Researcher: The problem here is mixed chemistry. The binder has to cover a greasy helical face, line up along the edge of a strand, and cope with lysines and arginines all around. The target is the bacterial ribonuclease P protein component, which works with a catalytic RNA to mature tRNA. The binder is an antibody Fv, numbered straight along each chain.
Target sequence: MLPVKRRIPKQSLLVALKQNKVFSSELVTLRVHFRKFDPATPSSKTNLFSVIIPNKVLPRAVDRHLIKRRIYQIIEEELKNLKENQTNLIIKIKKNPLNLNFSELKKEIIKLFNQARLLK
Starting binder, heavy and light chains: VH: QVQLLESGGKLVKPGGSLRLSCAASGFTFSDYDMIWIRQAPGKGLEWISYIDSDDDITIYADSLMGRFTISRDNAKNSLYLQMNSLRTEDTAVYYCARLTPVTGKDGFEYLIIAHWGQGTLVTVSS VL: DIVMTQSPLSLPVTPGEPASISCRSSQSLKNGLGINLLEWYLQKPGQSPQLLIYLASNRLSGVPDRFSGSGSGTDFTLKISRVEAEDAGVYYCMQLVSDSQTFGGGTKVEIK

Backbone model:
């Protein structure tokens, strides 16, 4: 489960949504926002993540909670393979993913990380 | 062309509630993120809240302390702001605005505030 | 918090003469790719604000070429090469780096 300190703060989410580069598949959208460079703030060097699962994609809260936890677990497992580029990474689910197992969902997420050149 | 028309502003007492509406026309409303911005009399501009085009993401200025709720009805081309627990400092002209994407030379998409409504006045006074 | 400071607070200008408005930020407005995240707006008397300049120097379509934006990092300038009567109003700068502060305090341009 990805630690809260690796998640985009609520107050920073709007700026990330207003300025980003988009990578998409049928299942998921990845928005990449490079934060302001600040060499005096060490925590600003890490990548931060947000997972968005629209109600219209998964109407039941239990399903959204399940998929969000799976995606945060995938991100946590991949942290060692990601460049730390001071970026905000917003992952939005576009289609119902309940027919995918953990491994299949992970492959979809990693494919977008690769397209965004975020892998080491 | 692009038109945004706010309504619902009126005089309310402190602690009261009020719902503002913004009617959109001249563009495909469901394709655009929307924002509320206010201006107190004789003061500058203050952003209030944001909602994305899909009604999936809402964001509020910290100063609102959870008292306001942004919503949209894409079938009716309408944006709303529900304001609760109103205070005298909420007295302002309230604008709805459309966020319009532009692509920078870096290939990144930037949302600019290119189209504003005419505003609706909310007065909070005892 | 990013503090946006505009100067002057009031600027009387004779028609046909140039005008220059300064906007300073407490932190750099550059993103990680060197793009300056600053906008300029004009609010004419009795009207809603209108966007003039985005990304520090890009003129919005339909804005007259007498308006130009310049600057980088923490210091930005809006220039009007030949002020016209219709340019009267309050000019605002706005930063796009954070959500906590969006607009400067304004510069009132008066024609006379």

Modeller: All structures and all claims about binding here come from a prediction model, not from a laboratory test. In the starting model, the heavy chain covers target leucines L13, L14 and L17. Its acidic residues face target K56 and K92, and its third loop runs beside target K18 to K21. The light chain reaches target Q19, F34 and K36. This is the first incumbent.

Researcher: Start with heavy Y50F/light S28D. Heavy Y50 packs against target L14 and L17, and light S28 only grazes target K36. What does the mutant do?

Modeller: Computed binding is about level, so the incumbent stays. Heavy F50 keeps both leucines, while light D28 now packs against K36 and its backbone hydrogen-bonds there. Probably the ring matters more at position 50 than the hydroxyl, which phenylalanine lacks.

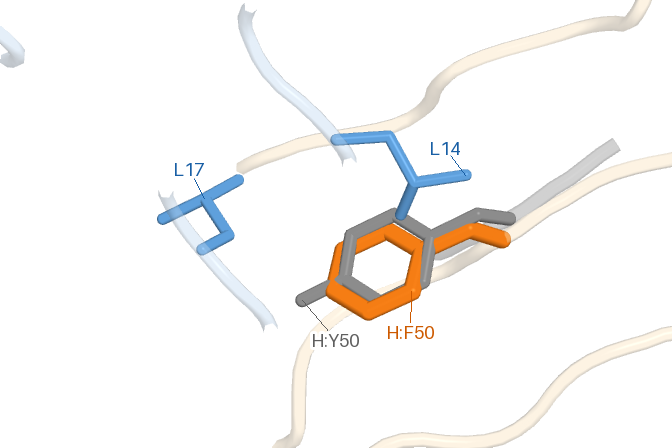
Heavy Y50F beside target L14 and L17, with the old side chain gray, the new one orange and the target blue. Here and below, any dashes link polar atoms that lie close in one sampled model; a bond that most other predictions lack is treated as absent in the text.

Researcher: Now heavy Y50K/light L33G. The tyrosine sits on the same two leucines, and light L33 packs against target F34.

Modeller: This mutant is predicted to diminish binding, and the incumbent stays. The model cannot place either new residue reliably, so there are no new contacts to read. Both changes remove nonpolar surface, which is a likely reason, but the pair doesn't show which one costs more.

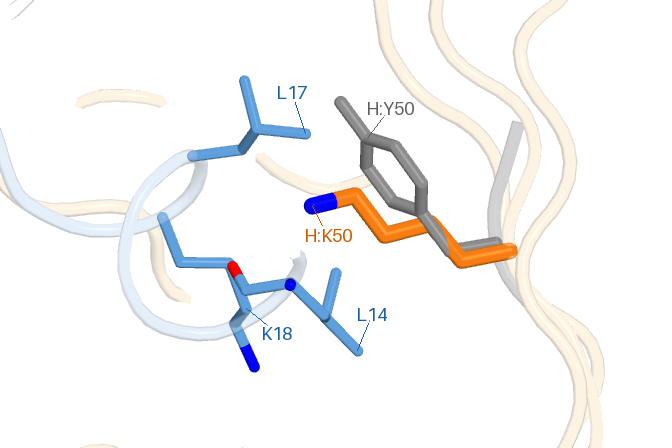
Heavy Y50K laid onto the earlier design's pose, near target L14, L17 and K18.

Researcher: What about heavy Y50Q alone? The old residue is again the tyrosine on target L14 and L17.

Modeller: Computed binding goes down, and the incumbent is kept. Glutamine's position is not predicted with confidence. Here the change stands by itself, so the loss belongs to position 50. A polar, uncharged chain is probably a poor partner for two leucines.

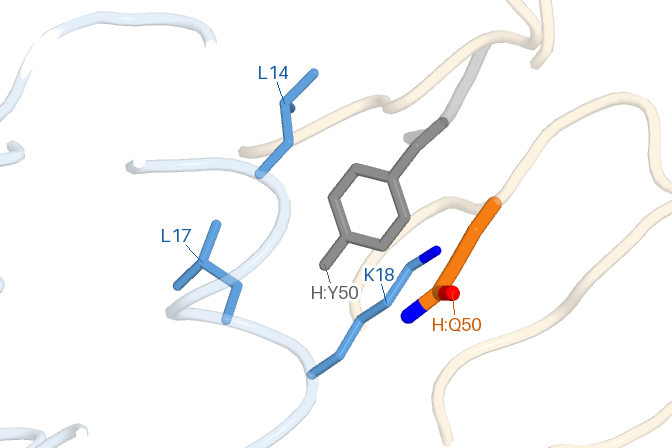
Heavy Y50Q near target L14, L17 and K18.

Researcher: Next, heavy F108L/light N31T. Heavy F108 packs against target N20, K21 and F34. Light N31 lies only lightly against target Q19, F34 and R35.

Modeller: Binding is predicted to fall, so the incumbent holds. Neither replacement has a dependable modelled position. Leucine is nonpolar too but has no aromatic ring, and that may be what is missed, though the light-chain change could share the blame.

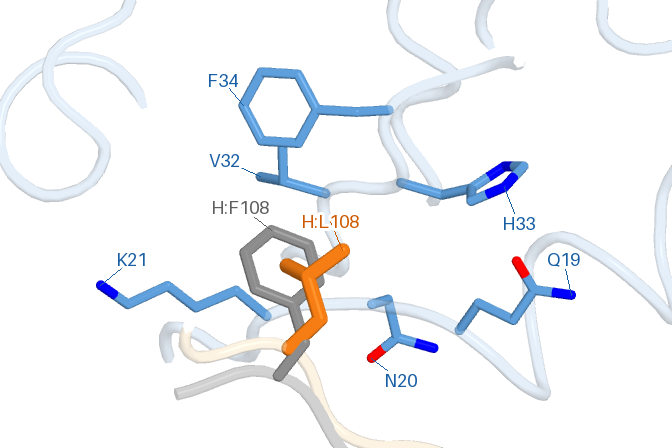
Heavy F108L near target Q19, N20, K21, V32, H33 and F34.

Researcher: Then heavy E109L. In the incumbent, E109 pairs with target N20 backbone to backbone.

Modeller: This change is predicted to boost binding, and the mutant becomes the incumbent. Leucine keeps the same backbone pairing. Elsewhere, heavy D56 gains a salt bridge with target K56, while heavy D54 trades its salt bridge and packing there for a backbone hydrogen bond. The glutamate side chain had no listed partner, so little was lost with it, but the contacts don't say where the gain comes from.

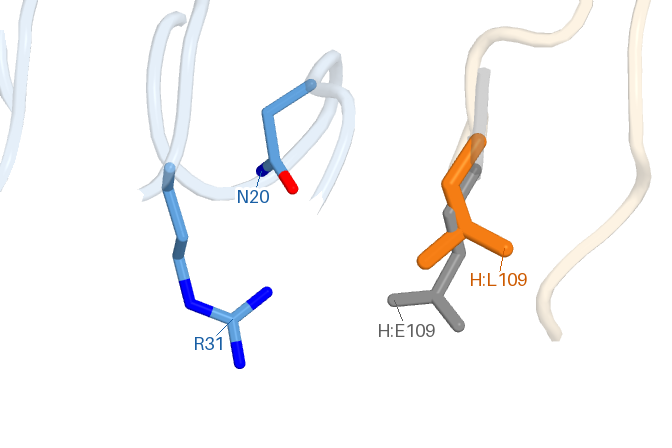
Heavy E109L near target N20 and R31.

Researcher: On that new incumbent, take heavy I59V/L99G. Heavy I59 packs against target L13 and L14, and heavy L99 just brushes target K18.

Modeller: Computed binding drops sharply, and the incumbent stays. The model is unsure where both new residues sit. Each change trims nonpolar bulk, which probably hurts beside a leucine-rich helix, but the two can't be separated.

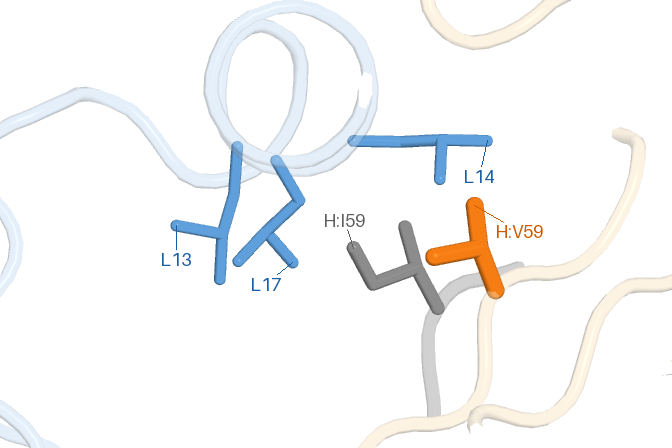
Heavy I59V near target L13, L14 and L17.

Researcher: Heavy D56S/light K30Q is next. Heavy D56 packs against target P54 and K92 and forms salt bridges with target K56 and K92. Light K30 is at the margin of target K36.

Modeller: Computed binding goes up, so this mutant is the new incumbent. Heavy S56 still packs against P54 and hydrogen-bonds to K92, and light Q30 stays at the margin of K36. Light N31 gains a hydrogen bond to target Q19. Yet light Q27 and V97 both lose their contacts with K36, and heavy D54 loses its backbone bond to K56. On balance, the contacts don't explain the gain.

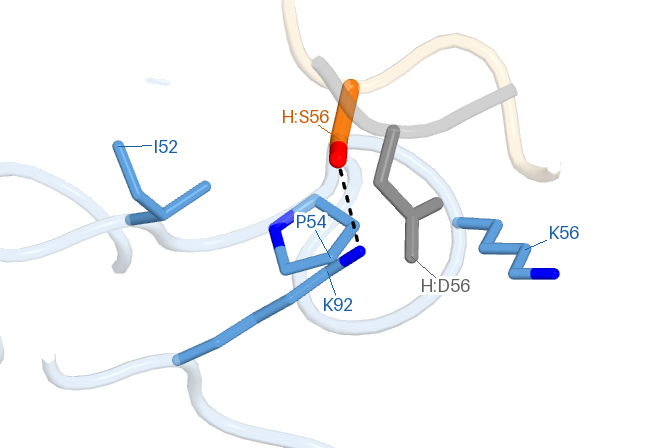
Heavy D56S near target I52, P54, K56 and K92.

Researcher: Try heavy L111D/light G32D. Heavy L111 packs against target K18 and pairs with it backbone to backbone. Light G32 lies close to target F34, R35 and K36 without firm contact.

Modeller: The mutant is predicted to diminish binding severely, and the incumbent remains. Neither aspartate is placed with any certainty. Acids near lysine and arginine might look attractive, but swapping leucine for a short charged chain also gives up nonpolar packing. That is a plausible cause, not one this pair can prove.

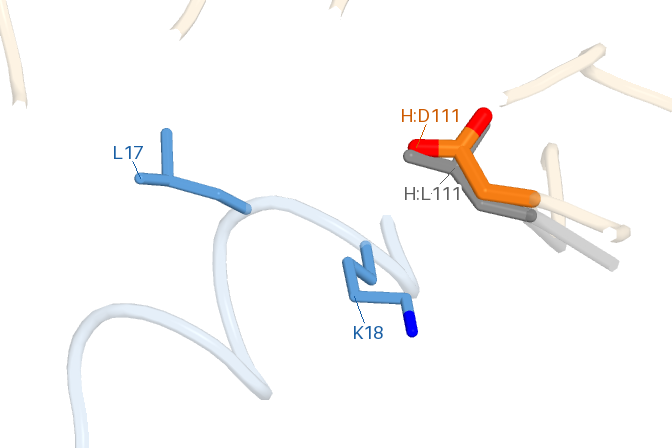
Heavy L111D near target L17 and K18.

Researcher: Now heavy D52W/L109G. Heavy D52 forms a salt bridge with target K92, and heavy L109, carried in the incumbent, pairs with the backbone of target N20.

Modeller: Computed binding falls a long way, so the incumbent stands. The model gives no trustworthy position for either residue. Tryptophan is bulky and carries no negative charge for K92, while glycine removes a whole side chain. Either could be responsible.

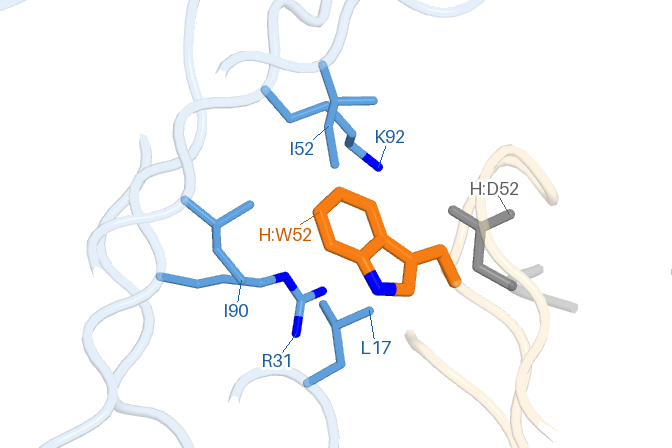
Heavy D52W near target L17, R31, I52, I90 and K92.

Researcher: Consider heavy S56T/G107R. Heavy S56 packs against target P54 and hydrogen-bonds to target K92; heavy G107 passes near target K21.

Modeller: There is no real difference in computed binding, and the incumbent is retained. Heavy T56 packs against target I52 and P54 but no longer bonds to K92. Heavy R107 puts a positive charge close to the positive K21. The added methyl may offset the lost hydrogen bond, though the arginine clouds that reading.

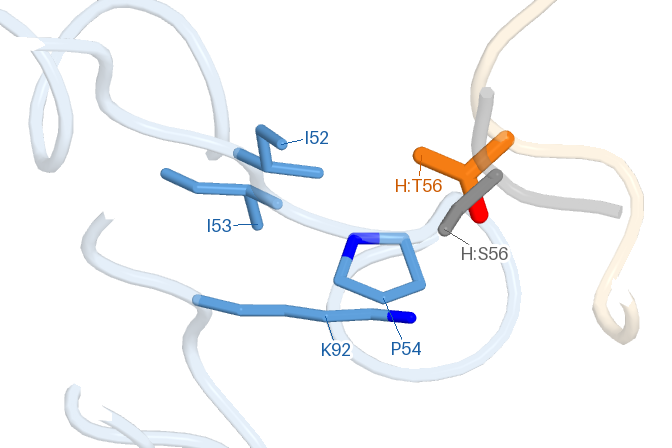
Heavy S56T near target I52, I53, P54 and K92.

Researcher: What of heavy L99F/light Q101L? In the incumbent, neither old residue has a steady contact with the target.

Modeller: Together they are predicted to boost binding, and the mutant takes over as incumbent. Heavy F99 now packs against target K18, and light L101 lightly meets target L14 and K18. The backbones of light L96 and S98 both hydrogen-bond to K18, with L96 giving up its earlier bond to Q19. Likely the larger nonpolar surface lies well along the lysine's carbon chain; the share of each change is unknown.

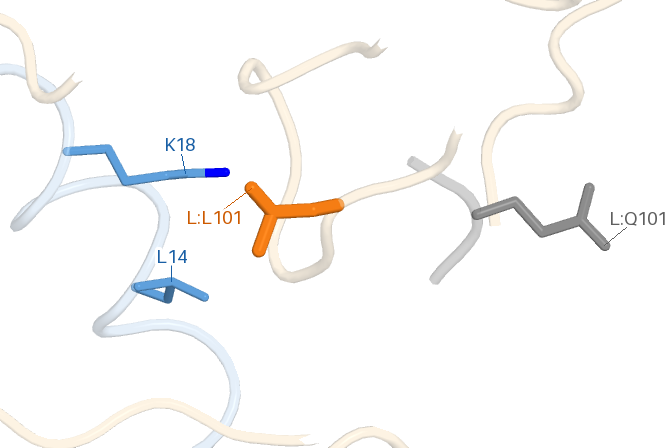
Light Q101L near target L14 and K18, with the old binder laid onto the new pose.

Researcher: From there, heavy D106G/light L96A. Heavy D106 has no steady target contact. Light L96 packs against target K18 and bonds to it through its backbone.

Modeller: Computed binding goes up again, and this pair joins the incumbent. Light A96 still packs against K18 but loses the backbone bond, as does light S98. Heavy G106 skims target K21. Heavy F108 shifts from target F34 to Q19, heavy Y110 packs against K18, and heavy L111 adds a backbone bond there. Less bulk at light 96 may let the neighbors settle around K18, but that is only an inference from a double change.

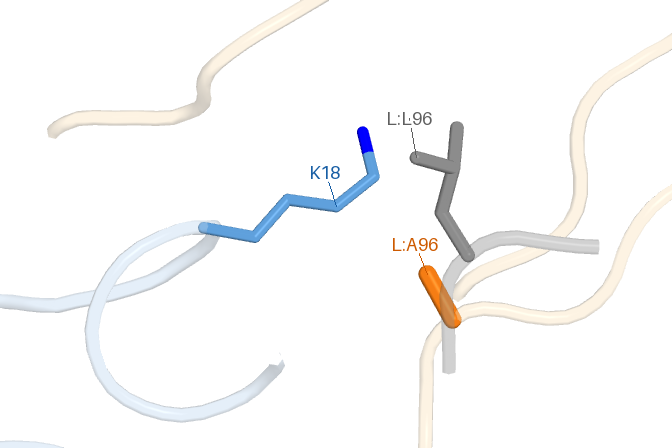
Light L96A beside target K18.

Researcher: Heavy D52N, on its own? Heavy D52 holds a salt bridge with target K92.

Modeller: Computed binding hardly moves, so the incumbent is unchanged. Heavy N52 only grazes K92, while light D99 now packs against target S12. Asparagine is neutral and can't form the salt bridge. Perhaps the loss is tolerated because heavy D54 also pairs with K92.

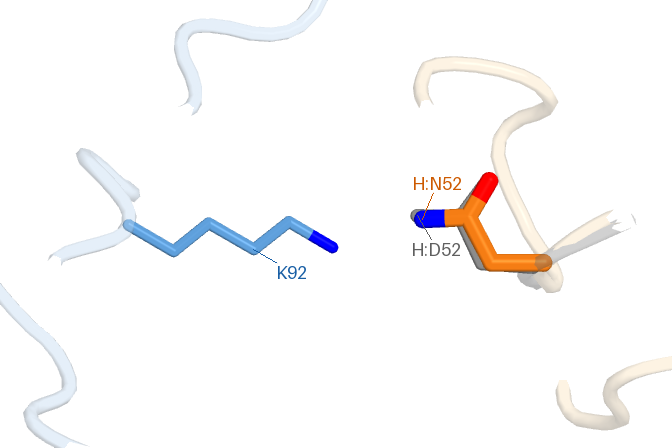
Heavy D52N near target K92.

Researcher: That leads to heavy D54N/G106D. Heavy D54 packs against target P54 and K56 and forms a salt bridge with target K92. Heavy G106 is loosely near target K21.

Modeller: This mutant is predicted to diminish binding greatly, and the incumbent stays. Heavy N54 keeps P54 but loses both lysines. Heavy D106 sits near K21 much as glycine did, heavy S56 comes off P54, and light D99 packs against S12. The missing negative charge at 54 is the likelier cause, though the second change keeps it from being certain.

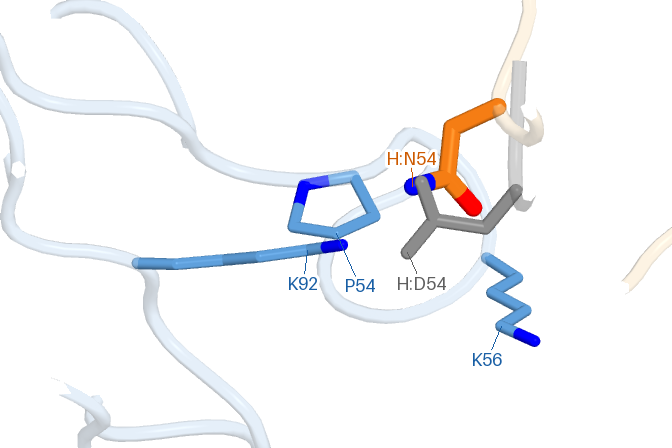
Heavy D54N near target P54, K56 and K92.

Researcher: Heavy I57T/I59F next. Heavy I57 packs against target L17 and I52, and heavy I59 against target L13 and L14.

Modeller: Computed binding goes down by a wide margin; the incumbent holds. Heavy F59 actually reaches more of the helix, packing against target K10, L13, L14 and L17. Heavy T57 keeps only a faint touch on I52. Threonine is more polar than isoleucine, so lost nonpolar packing at 57 may outweigh the phenylalanine's extra reach.

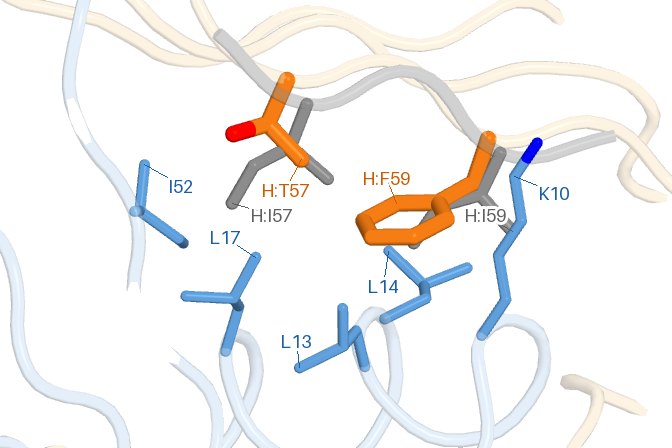
Heavy I57T and I59F near target K10, L13, L14, L17 and I52.

Researcher: And heavy Y50R alone, with the tyrosine still on target L14 and L17?

Modeller: Binding is predicted to fall steeply, and the incumbent is kept. The arginine has no reliably modelled position. A charged chain is probably a bad match for the leucines that the aromatic ring covers.

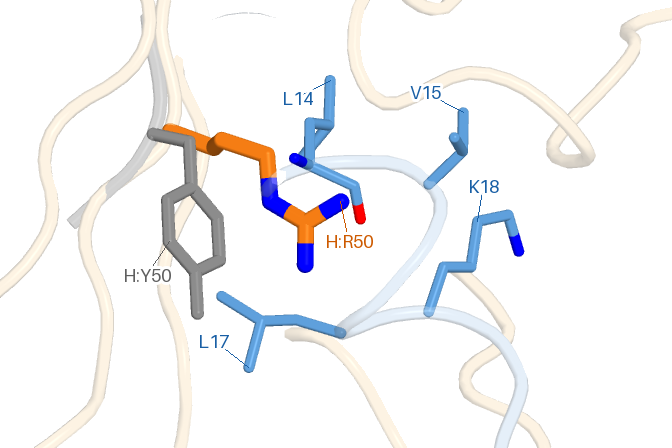
Heavy Y50R laid onto the earlier design's pose, near target L14, V15, L17 and K18.

Researcher: So which design is best overall?

Modeller: The incumbent that joined heavy D106G and light L96A to the earlier gains. Its computed binding is far better than the starting design's, and its interface is modelled with confidence. Whether it really binds is unknown.
Final binder, heavy and light chains: VH: QVQLLESGGKLVKPGGSLRLSCAASGFTFSDYDMIWIRQAPGKGLEWISYIDSDDSITIYADSLMGRFTISRDNAKNSLYLQMNSLRTEDTAVYYCARFTPVTGKGGFLYLIIAHWGQGTLVTVSS VL: DIVMTQSPLSLPVTPGEPASISCRSSQSLQNGLGINLLEWYLQKPGQSPQLLIYLASNRLSGVPDRFSGSGSGTDFTLKISRVEAEDAGVYYCMQAVSDSLTFGGGTKVEIK

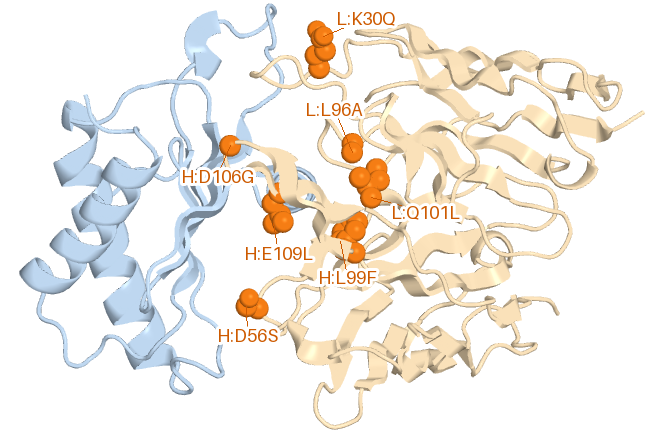
The whole final complex, with the target pale blue, the binder pale orange and the side chains that differ from the start as orange spheres.

Researcher: What does this target want from a binder?

Modeller: On the helix, the predictions favor an aromatic residue at heavy 50: tyrosine and phenylalanine come out level, while glutamine and arginine lose on their own and lysine loses in a pair. Isoleucine is the safe choice at heavy 57 and 59, though every alternative there was tried alongside another change.

Around target K18, they favor nonpolar side chains: phenylalanine at heavy 99, leucine at heavy 111 and light 101, and small alanine at light 96. Along the strand, they favor phenylalanine at heavy 108 and leucine at heavy 109. Of all these, only the leucine at 109 was tested alone.

Near target K56 and K92, more acid is not always better. Aspartate at heavy 54 looks important, aspartate at heavy 52 can become asparagine at no computed cost, and serine serves at heavy 56, where threonine is about equal. What to avoid is polar or charged side chains over the leucines, and, with less certainty, loss of nonpolar bulk beside the helix or of the negative charge at heavy 54.